The target is a bacterial cupin domain protein.

Target sequence: MNTNVLKDIPYADDKMGKRKVVDTDDILIMQIALKPGQAVPDHNANSNVHLLIIEGTITANLDGTENTLEKGSLTPVAYKTPMQIKNKTDTPATFLVLKTPNPAKMS

Starting antibody Fv, with VH and VL each numbered sequentially: VH: EVQLVQSGAEVKKPGSSVKVSCKASGGTFSLYTISWVRQAPGQGLEWMGVIIVFLDFPDYAQKFQGRVTITADESTSTAYMELSSLRSEDTAVYYCARVENRRGNVWIDYWGQGTLVTVSS VL: NFMLTQPHSVSESPGKTVTISCTRSSGSITSGSVQWYQQRPGSAPTTVIYRNNNRPSGVPDRFSGSIDSSSNSASLTISGLKTEDEADYYCQSNDYGTNALVFGGGTKLTVL

Folding the sequences together gives this model.
Amino acid sequence: MNTNVLKDIPYADDKMGKRKVVDTDDILIMQIALKPGQAVPDHNANSNVHLLIIEGTITANLDGTENTLEKGSLTPVAYKTPMQIKNKTDTPATFLVLKTPNPAKMS
Amino acid sequence: EVQLVQSGAEVKKPGSSVKVSCKASGGTFSLYTISWVRQAPGQGLEWMGVIIVFLDFPDYAQKFQGRVTITADESTSTAYMELSSLRSEDTAVYYCARVENRRGNVWIDYWGQGTLVTVSS
Amino acid sequence: NFMLTQPHSVSESPGKTVTISCTRSSGSITSGSVQWYQQRPGSAPTTVIYRNNNRPSGVPDRFSGSIDSSSNSASLTISGLKTEDEADYYCQSNDYGTNALVFGGGTKLTVL
């Protein structure tokens, strides 16, 4: 159960790409892949989140504060924080969303 | 243009379950957030829960926690709401609805046509 | 949690203006945006106002929304009333950062 997050990155033409990397009670890790101009639908953090940028650059508005997150950045996002995440660049971007605990275990 | 088309009316006995479907078209279903709202005869609108499809994450109103299950099937662009342990007071029209979220504020932009569920002995 | 309170019914003559109130029980009305839905008899609701005062495409400009922080309320105003405006109207809001939709109890508008 070894995933290389640098291989077979799930970019898609018609929507943001995603894949599940780890799914346990203690942690959910999703990988998101955004071609230029793509975005994650606006939503609120459904657990305590860290965003880890693997390649490229994303713009994340977190509770009204805009952040430009470059490769290697690791950014905490508290539960219930409204998020707007977009690739405003002309290059592809991929990042991990680390959720602790798994959102299914939040109540 | 976004459309939400629901399954047909159902008549159910107390203690049974119902599963209502909501087929989406006119956009990218995996990016949708789908709420379920019911309306008992002569009554107002009552929120039951939601699924954020791209997260595969349901969130339920406390009143329905333990009785409602909301799911989505991306391959068929269909959301489902299943309500178990039905009682006569669950007789209502059940609506699916697409929800927009802008900076933590949520509203409905498209409604399904509604599905009447009648619970009677 | 909070409640949204609406008058049970309002009535007015064609061509006139009506205002439907929506009062928030706890916390500020400005903590979340307010939406308005129209439901004609036998039909699904439709959205007539979102984010306090925006109209979806196809909704006439005689529908407008407003917020009054001092009374902790929102209002739907319908001018130039037409008989087709006869419907139930629901306000809705949410707490910032939550997914739950809170609806008002609904207002029956009668156009005489």
């Amino acid at each position: 159960m070894n995933t290389n997050v640098l291989k077979d990155i799930p970019y898609a033409d018609d929507k943001m790409g995603k894949r599940k990397v780890v799914d346990t009670d203690d942690i959910l890790i999703m990988q998101i892949a955004l071609k230029p101009g793509q975005a994650v639908p606006d939503h609120n953090a459904n657990s305590n989140v860290h965003l880890l940028i693997i390649e490229g650059t994303i713009t994340a508005n977190l509770d009204g504060t805009e952040n430009t997150l470059e490769k290697g950045s690791l950014t905490p996002v508290a539960y219930k924080t409204p998020m707007q995440i977009k690739n405003k660049t002309d290059t592809p971007a991929t990042f991990l969303v680390l959720k602790t605990p798994n959102p299914a275990k939040m109540s | 243009e976004v459309q939400l088309v629901q399954s047909g009316a159902e008549v159910k006995k107390p203690g049974s379950s119902v599963k209502v479907s909501c087929k989406a078209s006119g956009g990218t279903f995996s990016l949708y957030t789908i709420s379920w709202v019911r309306q008992a005869p002569g009554q107002g609108l009552e929120w039951m829960g939601v699924i954020i499809v791209f997260l595969d994450f349901p969130d339920y109103a406390q009143k329905f926690q333990g009785r409602v299950t909301i799911t989505a099937d991306e391959s068929t662009s269909t959301a489902y709401m299943e309500l178990s342990s039905l009682r006569s007071e669950d007789t209502a029209v059940y609506y699916c609805a697409r929800v927009e979220n802008r900076r933590g504020n949520v509203w409905i932009d498209y409604w399904g046509q509604g599905t009447l569920v009648t619970v009677s002995s | 949690n909070f409640m949204l309170t609406q008058p049970h019914s309002v009535s007015e003559s064609p061509g006139k203006t009506v205002t439907i109130s929506c009062t928030r029980s706890s916390g500020s009305i400005t903590s979340g945006s307010v939406q308005w839905y129209q439901q004609r008899p036998g039909s699904a609701p439709t959205t007539v106002i979102y984010r306090n005062n925006n109209r979806p495409s196809g909704v006439p400009d005689r529908f407008s929304g407003s917020i009054d922080s001092s009374s902790n309320s929102a209002s739907l105003t319908i001018s130039g009333l037409k008989t087709e405006d006869e419907a139930d109207y629901y306000c809705q809001s949410n707490d910032y950062g939550t997914n739950a939709l809170v609806f008002g109890g609904g207002t029956k508008l009668t156009v005489l």

All structures and changes in binding described here are computational predictions, not experimental observations.

## Variant 1: VH positions 103 and 104

The binder with VH Arg103 to Ile and VH Gly104 to Ser, both in CDR-H3, is predicted to grip the target less tightly than the starting design, which remains the incumbent. The arginine's hydrogen bond to target Asn61 gives way to faint contact with target Pro82 and Gln84. Serine, like glycine, only grazes target Asn44 and Pro82. Either mutation could be responsible.

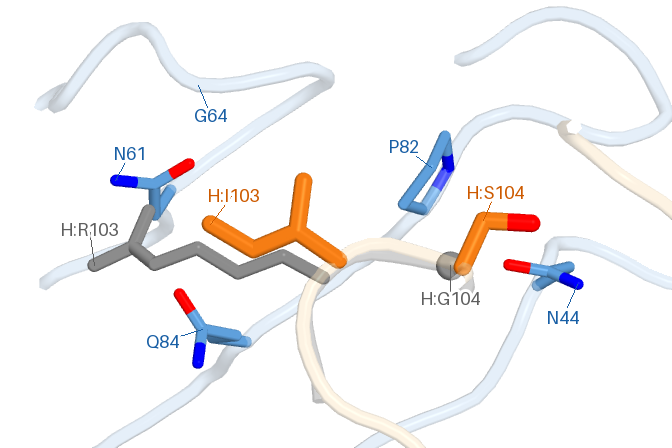
VH Arg103 to Ile and Gly104 to Ser near target Asn44, Asn61 and Pro82, with old side chains gray, new ones orange and target residues blue. These views use one predicted model apiece and draw its polar contacts as dashes; the text follows the consensus of the predictions, so the two can differ.

## Variant 2: VH position 54

CDR-H2 is altered by VH Phe54 to Tyr, and the predicted grip loosens. Both rings lie against target Met16, Val40, Pro41 and His43, and both residues bond through their backbone to target Lys18. Tyrosine adds hydrogen bonds to target His43 and the Pro41 backbone, but these may not repay the cost of removing its hydroxyl from water.

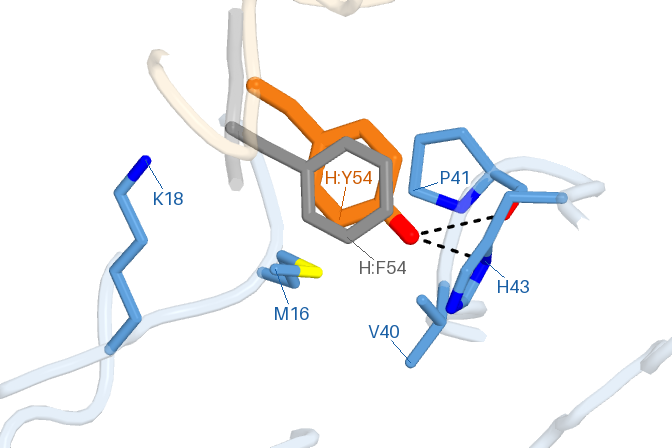
VH Phe54 to Tyr among target Met16, Lys18, Val40, Pro41 and His43.

## Variant 3: VL position 97

Predicted affinity after VL Gly97 to Met, in CDR-L3, is greatly reduced. The glycine backbone hydrogen-bonds to target Asn44, whereas the variant cannot be placed reliably on the target. The loop may need glycine's small size or conformational freedom.

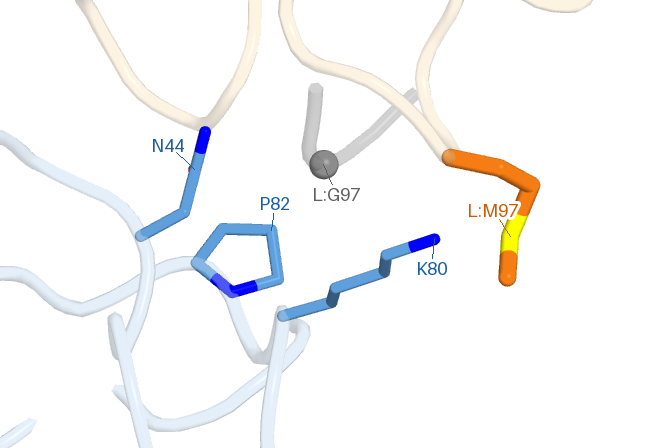
VL Gly97 to Met, overlaid on the incumbent's pose, near target Asn44, Lys80 and Pro82.

## Variant 4: VH position 55 and VL position 97

Mutating VH Leu55 to Asp, in CDR-H2, and VL Gly97 to Gln is expected to leave a far weaker binder. Aspartate turns leucine's marginal contacts into a hydrogen bond to target Asn46 and a salt bridge to target Lys99. Glutamine keeps the backbone bond to target Asn44 and rests against target Lys80 and Pro82. These apparent gains do not explain the loss; loop strain or partial burial of the aspartate might.

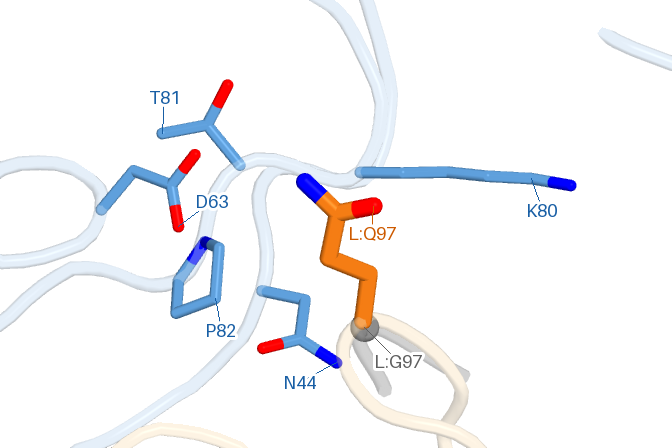
VL Gly97 to Gln near target Asn44, Lys80 and Pro82.

## Variant 5: VH position 30 and VL position 97

The form carrying VH Ser30 to Pro, in CDR-H1, and VL Gly97 to Val is modelled as gripping far less tightly. In the incumbent, the serine brushes target Lys15 and the glycine bonds to target Asn44; the variant has no dependable pose to compare. Proline may contribute, but the recurring losses point toward the replacement of glycine.

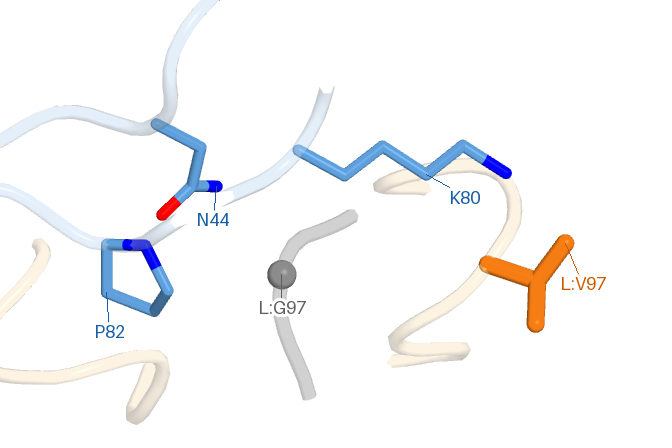
VL Gly97 to Val, overlaid on the incumbent's pose, near target Asn44, Lys80 and Pro82.

## Variant 6: VH position 103

The binder is altered by VH Arg103 to Lys, and its predicted grip stays much as it was. Lysine gives up the hydrogen bond to target Asn61 and only skims target Asp42, Pro82 and Gln84. That bond therefore seems dispensable, at least while a long, positive side chain remains.

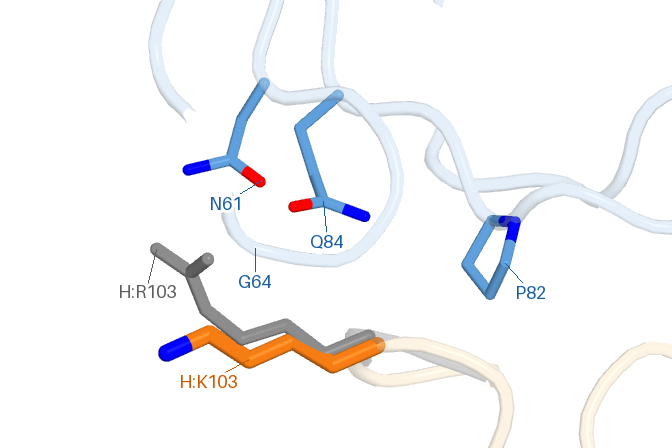
VH Arg103 to Lys near target Asn61, Pro82 and Gln84.

## Variant 7: VH positions 31 and 57

Computed affinity after VH Leu31 to Val, in CDR-H1, and VH Phe57 to Thr, in CDR-H2, is essentially unchanged. Valine preserves the contact with target Pro41. Threonine still meets target Pro103 and hydrogen-bonds to target Asn46, where the ring had rested. New contacts nearby, including a salt bridge from VH Asp56 to target Lys20, may offset the smaller side chains.

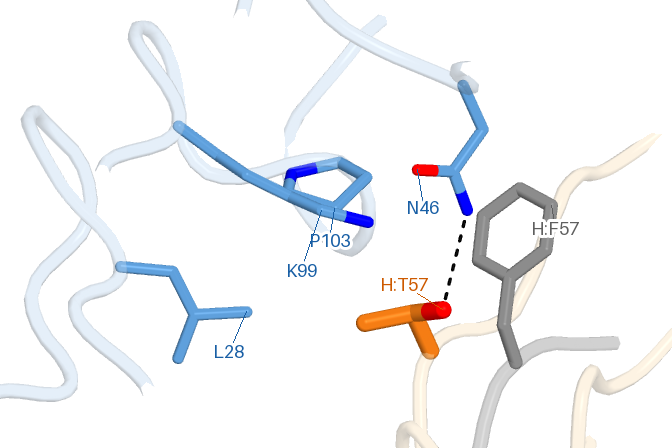
VH Phe57 to Thr near target Leu28, Asn46, Lys99 and Pro103.

## Variant 8: VH positions 57 and 104

Mutating VH Phe57 to Asp and VH Gly104 to Thr is predicted to leave a much weaker binder. Aspartate trades packing against target Asn46 and Pro103 for a salt bridge to target Lys99, while threonine retains only glycine's slight contact with target Pro82. VH Phe54 also shifts from target His43 to Lys18, and the bond to target Asn44 passes from VL Gly97 to VL Thr98, suggesting that the binder sits differently.

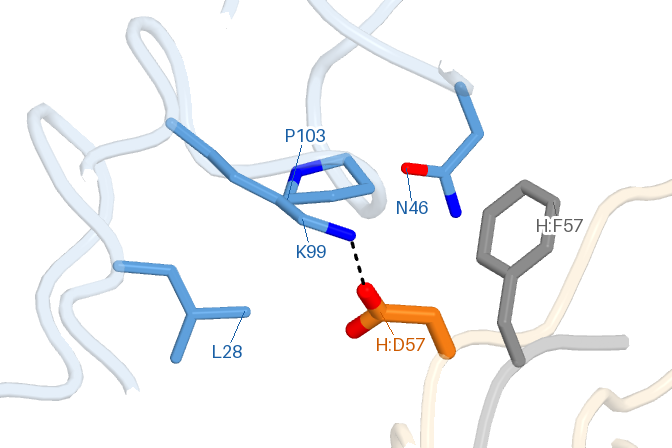
VH Phe57 to Asp near target Leu28, Asn46, Lys99 and Pro103.

## Variant 9: VH positions 30 and 54

With VH Ser30 to Phe and VH Phe54 to Ser, the binder is computed to hold the target far less tightly. The new ring at position 30 lies against target Lys15 and Met16, but serine at 54 keeps only the contacts with target Lys18 and Pro41. VH Leu31 and VH Asn101 also lose their packing against target Pro41 and Asp42, respectively. Removal of the ring at 54 is the likely cause, although it is not isolated.

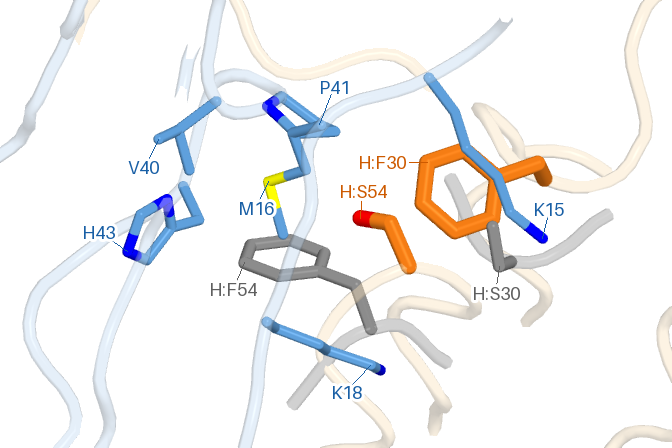
VH Phe54 to Ser and Ser30 to Phe near target Lys15, Met16, Val40, Pro41 and His43.

## Variant 10: VL position 96

CDR-L3 is altered by VL Tyr96 to Arg, leaving the modelled grip about the same. Tyrosine hydrogen-bonds to target Asp63 and lies against it and target Pro82; arginine instead forms a salt bridge to that aspartate. Charge pairing apparently compensates for the ring.

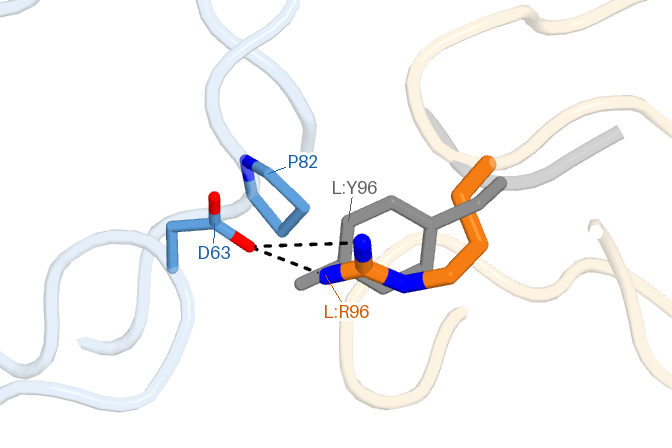
VL Tyr96 to Arg beside target Asp63 and Pro82.

## Variant 11: VH position 53

Predicted affinity after VH Val53 to Leu, in CDR-H2, is improved, and this variant becomes the incumbent. Both residues merely graze target Lys18, and neighbouring VH Phe54 loses its packing against target Met16, so the contacts do not explain the gain. Leucine may favor the loop's bound shape.

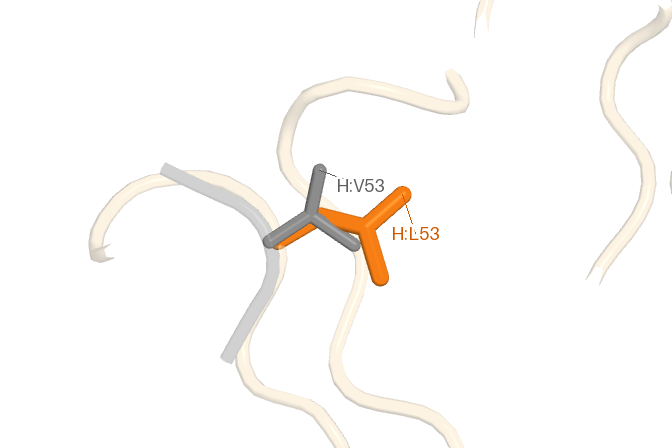
VH Val53 to Leu, with no target residue close enough to be drawn.

## Variant 12: VH position 102 and VL position 98

Mutating VH Arg102 to His, in CDR-H3, and VL Thr98 to Ser, in CDR-L3, is expected to give a stronger binder, and both mutations join the incumbent. Histidine, like arginine, only brushes target Asp42. Serine exchanges threonine's packing against target Lys80 for slight contact with target Asn44, and VH Arg103 loses its bond to target Asn61. These contacts offer no clear reason for the improvement.

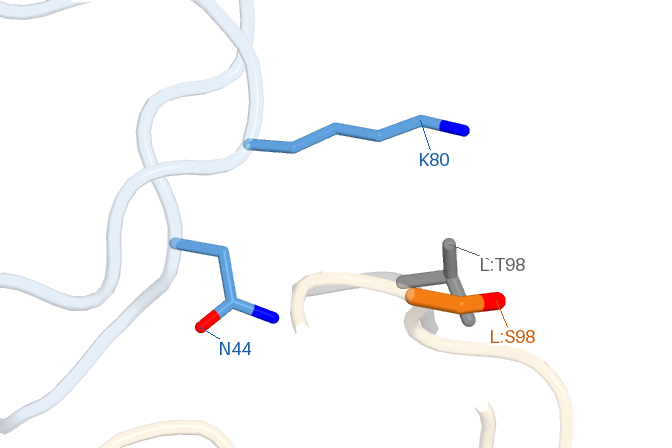
VL Thr98 to Ser near target Asn44 and Lys80.

## Variant 13: VH positions 30 and 104

The form with VH Ser30 to Glu and VH Gly104 to Leu is predicted to grip far less tightly than the incumbent. Where contacts were slight, glutamate forms a salt bridge to target Lys15 and leucine presses against target Asp42 and Pro82. However, VH Leu31 loses its packing against target Pro41, and VH Asn101 its hydrogen bond to target Asn44. Bulk at position 104 may displace CDR-H3.

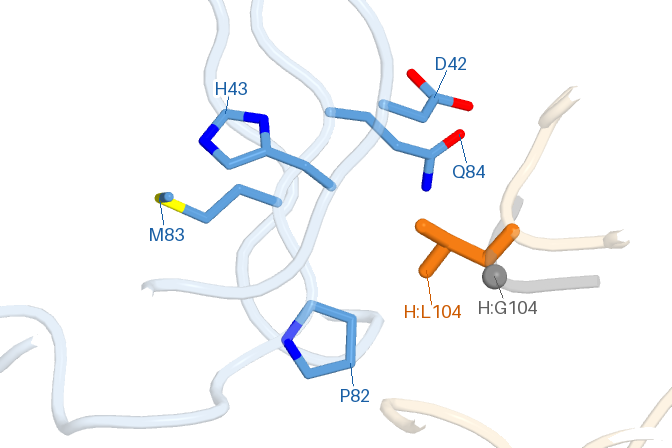
VH Gly104 to Leu near target Asp42, Pro82 and Gln84, with the old binder overlaid on the new pose.

## Variant 14: VL positions 32 and 95

The binder is altered by VL Gly32 to Arg, in CDR-L1, and VL Asp95 to Glu, in CDR-L3. Its predicted grip tightens, and both are carried forward. Arginine just reaches target Asp63 and Pro82, whereas the glycine and both residues at 95 make no lasting contact. VH Arg103 gains a backbone bond to target Asp42 and packing against target Gln84, although VH Asn101 and VL Gly97 lose their bonds to target Asn44. The benefit may reflect this rearrangement or added positive charge near target Asp63.

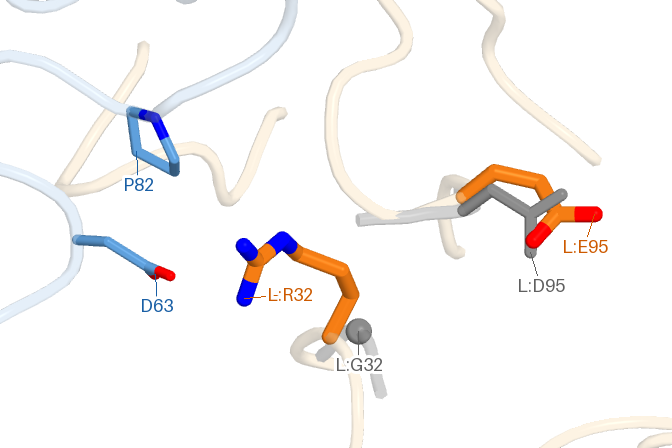
VL Gly32 to Arg and Asp95 to Glu, with target Asp63 and Pro82.

## Variant 15: VH positions 103 and 104

Computed affinity after VH Arg103 to Ile and VH Gly104 to Asp is sharply reduced, so the incumbent stands. Isoleucine rests against target Pro82 and Gln84 but lacks arginine's hydrogen bonds to target Asp42 and Gln84. Aspartate loses even glycine's faint contacts. Lost bonding and reduced loop flexibility could both contribute.

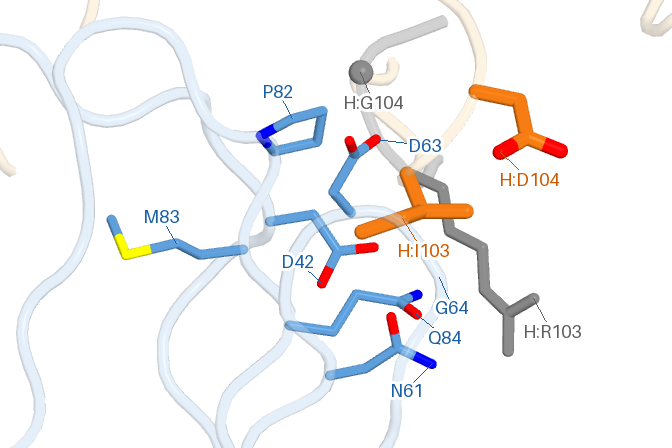
VH Arg103 to Ile and Gly104 to Asp near target Asp42, Pro82 and Gln84.

## The resulting design

The best design is variant 14, predicted to bind far more strongly than the start. It carries VH Val53 to Leu, VH Arg102 to His, VL Gly32 to Arg, VL Asp95 to Glu and VL Thr98 to Ser.

Its sequence: VH: EVQLVQSGAEVKKPGSSVKVSCKASGGTFSLYTISWVRQAPGQGLEWMGVIILFLDFPDYAQKFQGRVTITADESTSTAYMELSSLRSEDTAVYYCARVENHRGNVWIDYWGQGTLVTVSS VL: NFMLTQPHSVSESPGKTVTISCTRSSGSITSRSVQWYQQRPGSAPTTVIYRNNNRPSGVPDRFSGSIDSSSNSASLTISGLKTEDEADYYCQSNEYGSNALVFGGGTKLTVL

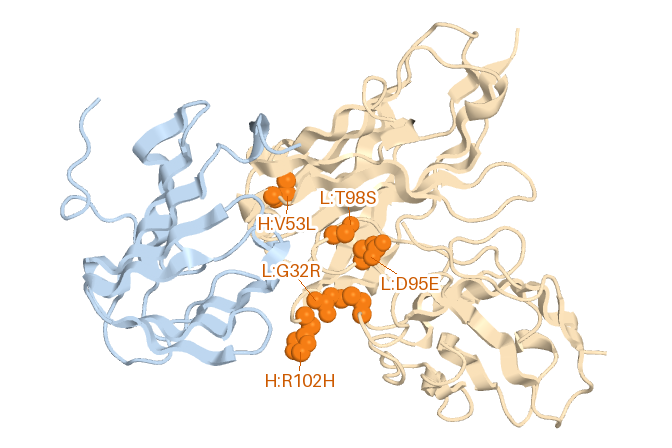
The final complex, with the target pale blue, the binder pale orange and side chains that differ from the start as orange spheres.

In this confidently modelled interface, VH Phe54 covers target Val40, Pro41 and His43, flanked by VH Leu31 and Leu55, while VH Ser30 bonds to target Lys15 and VH Asn101 meets target Asp42. The predictions favor a nonpolar ring at VH 54, phenylalanine or threonine at VH 57 against target Asn46 and Pro103, and a long, positive side chain at VH 103 near target Gln84. They also favor a hydrogen-bond donor, tyrosine or arginine, at VL 96 facing target Asp63.

The predicted gains lie at the margins of the interface, with only leucine at VH 53 shown to help alone. Glycine is best kept at VL 97 and probably at VH 104, although the latter is never mutated by itself. Added hydrogen bonds or salt bridges are not favored when they come with the loss of these glycines or a change to VH Phe54.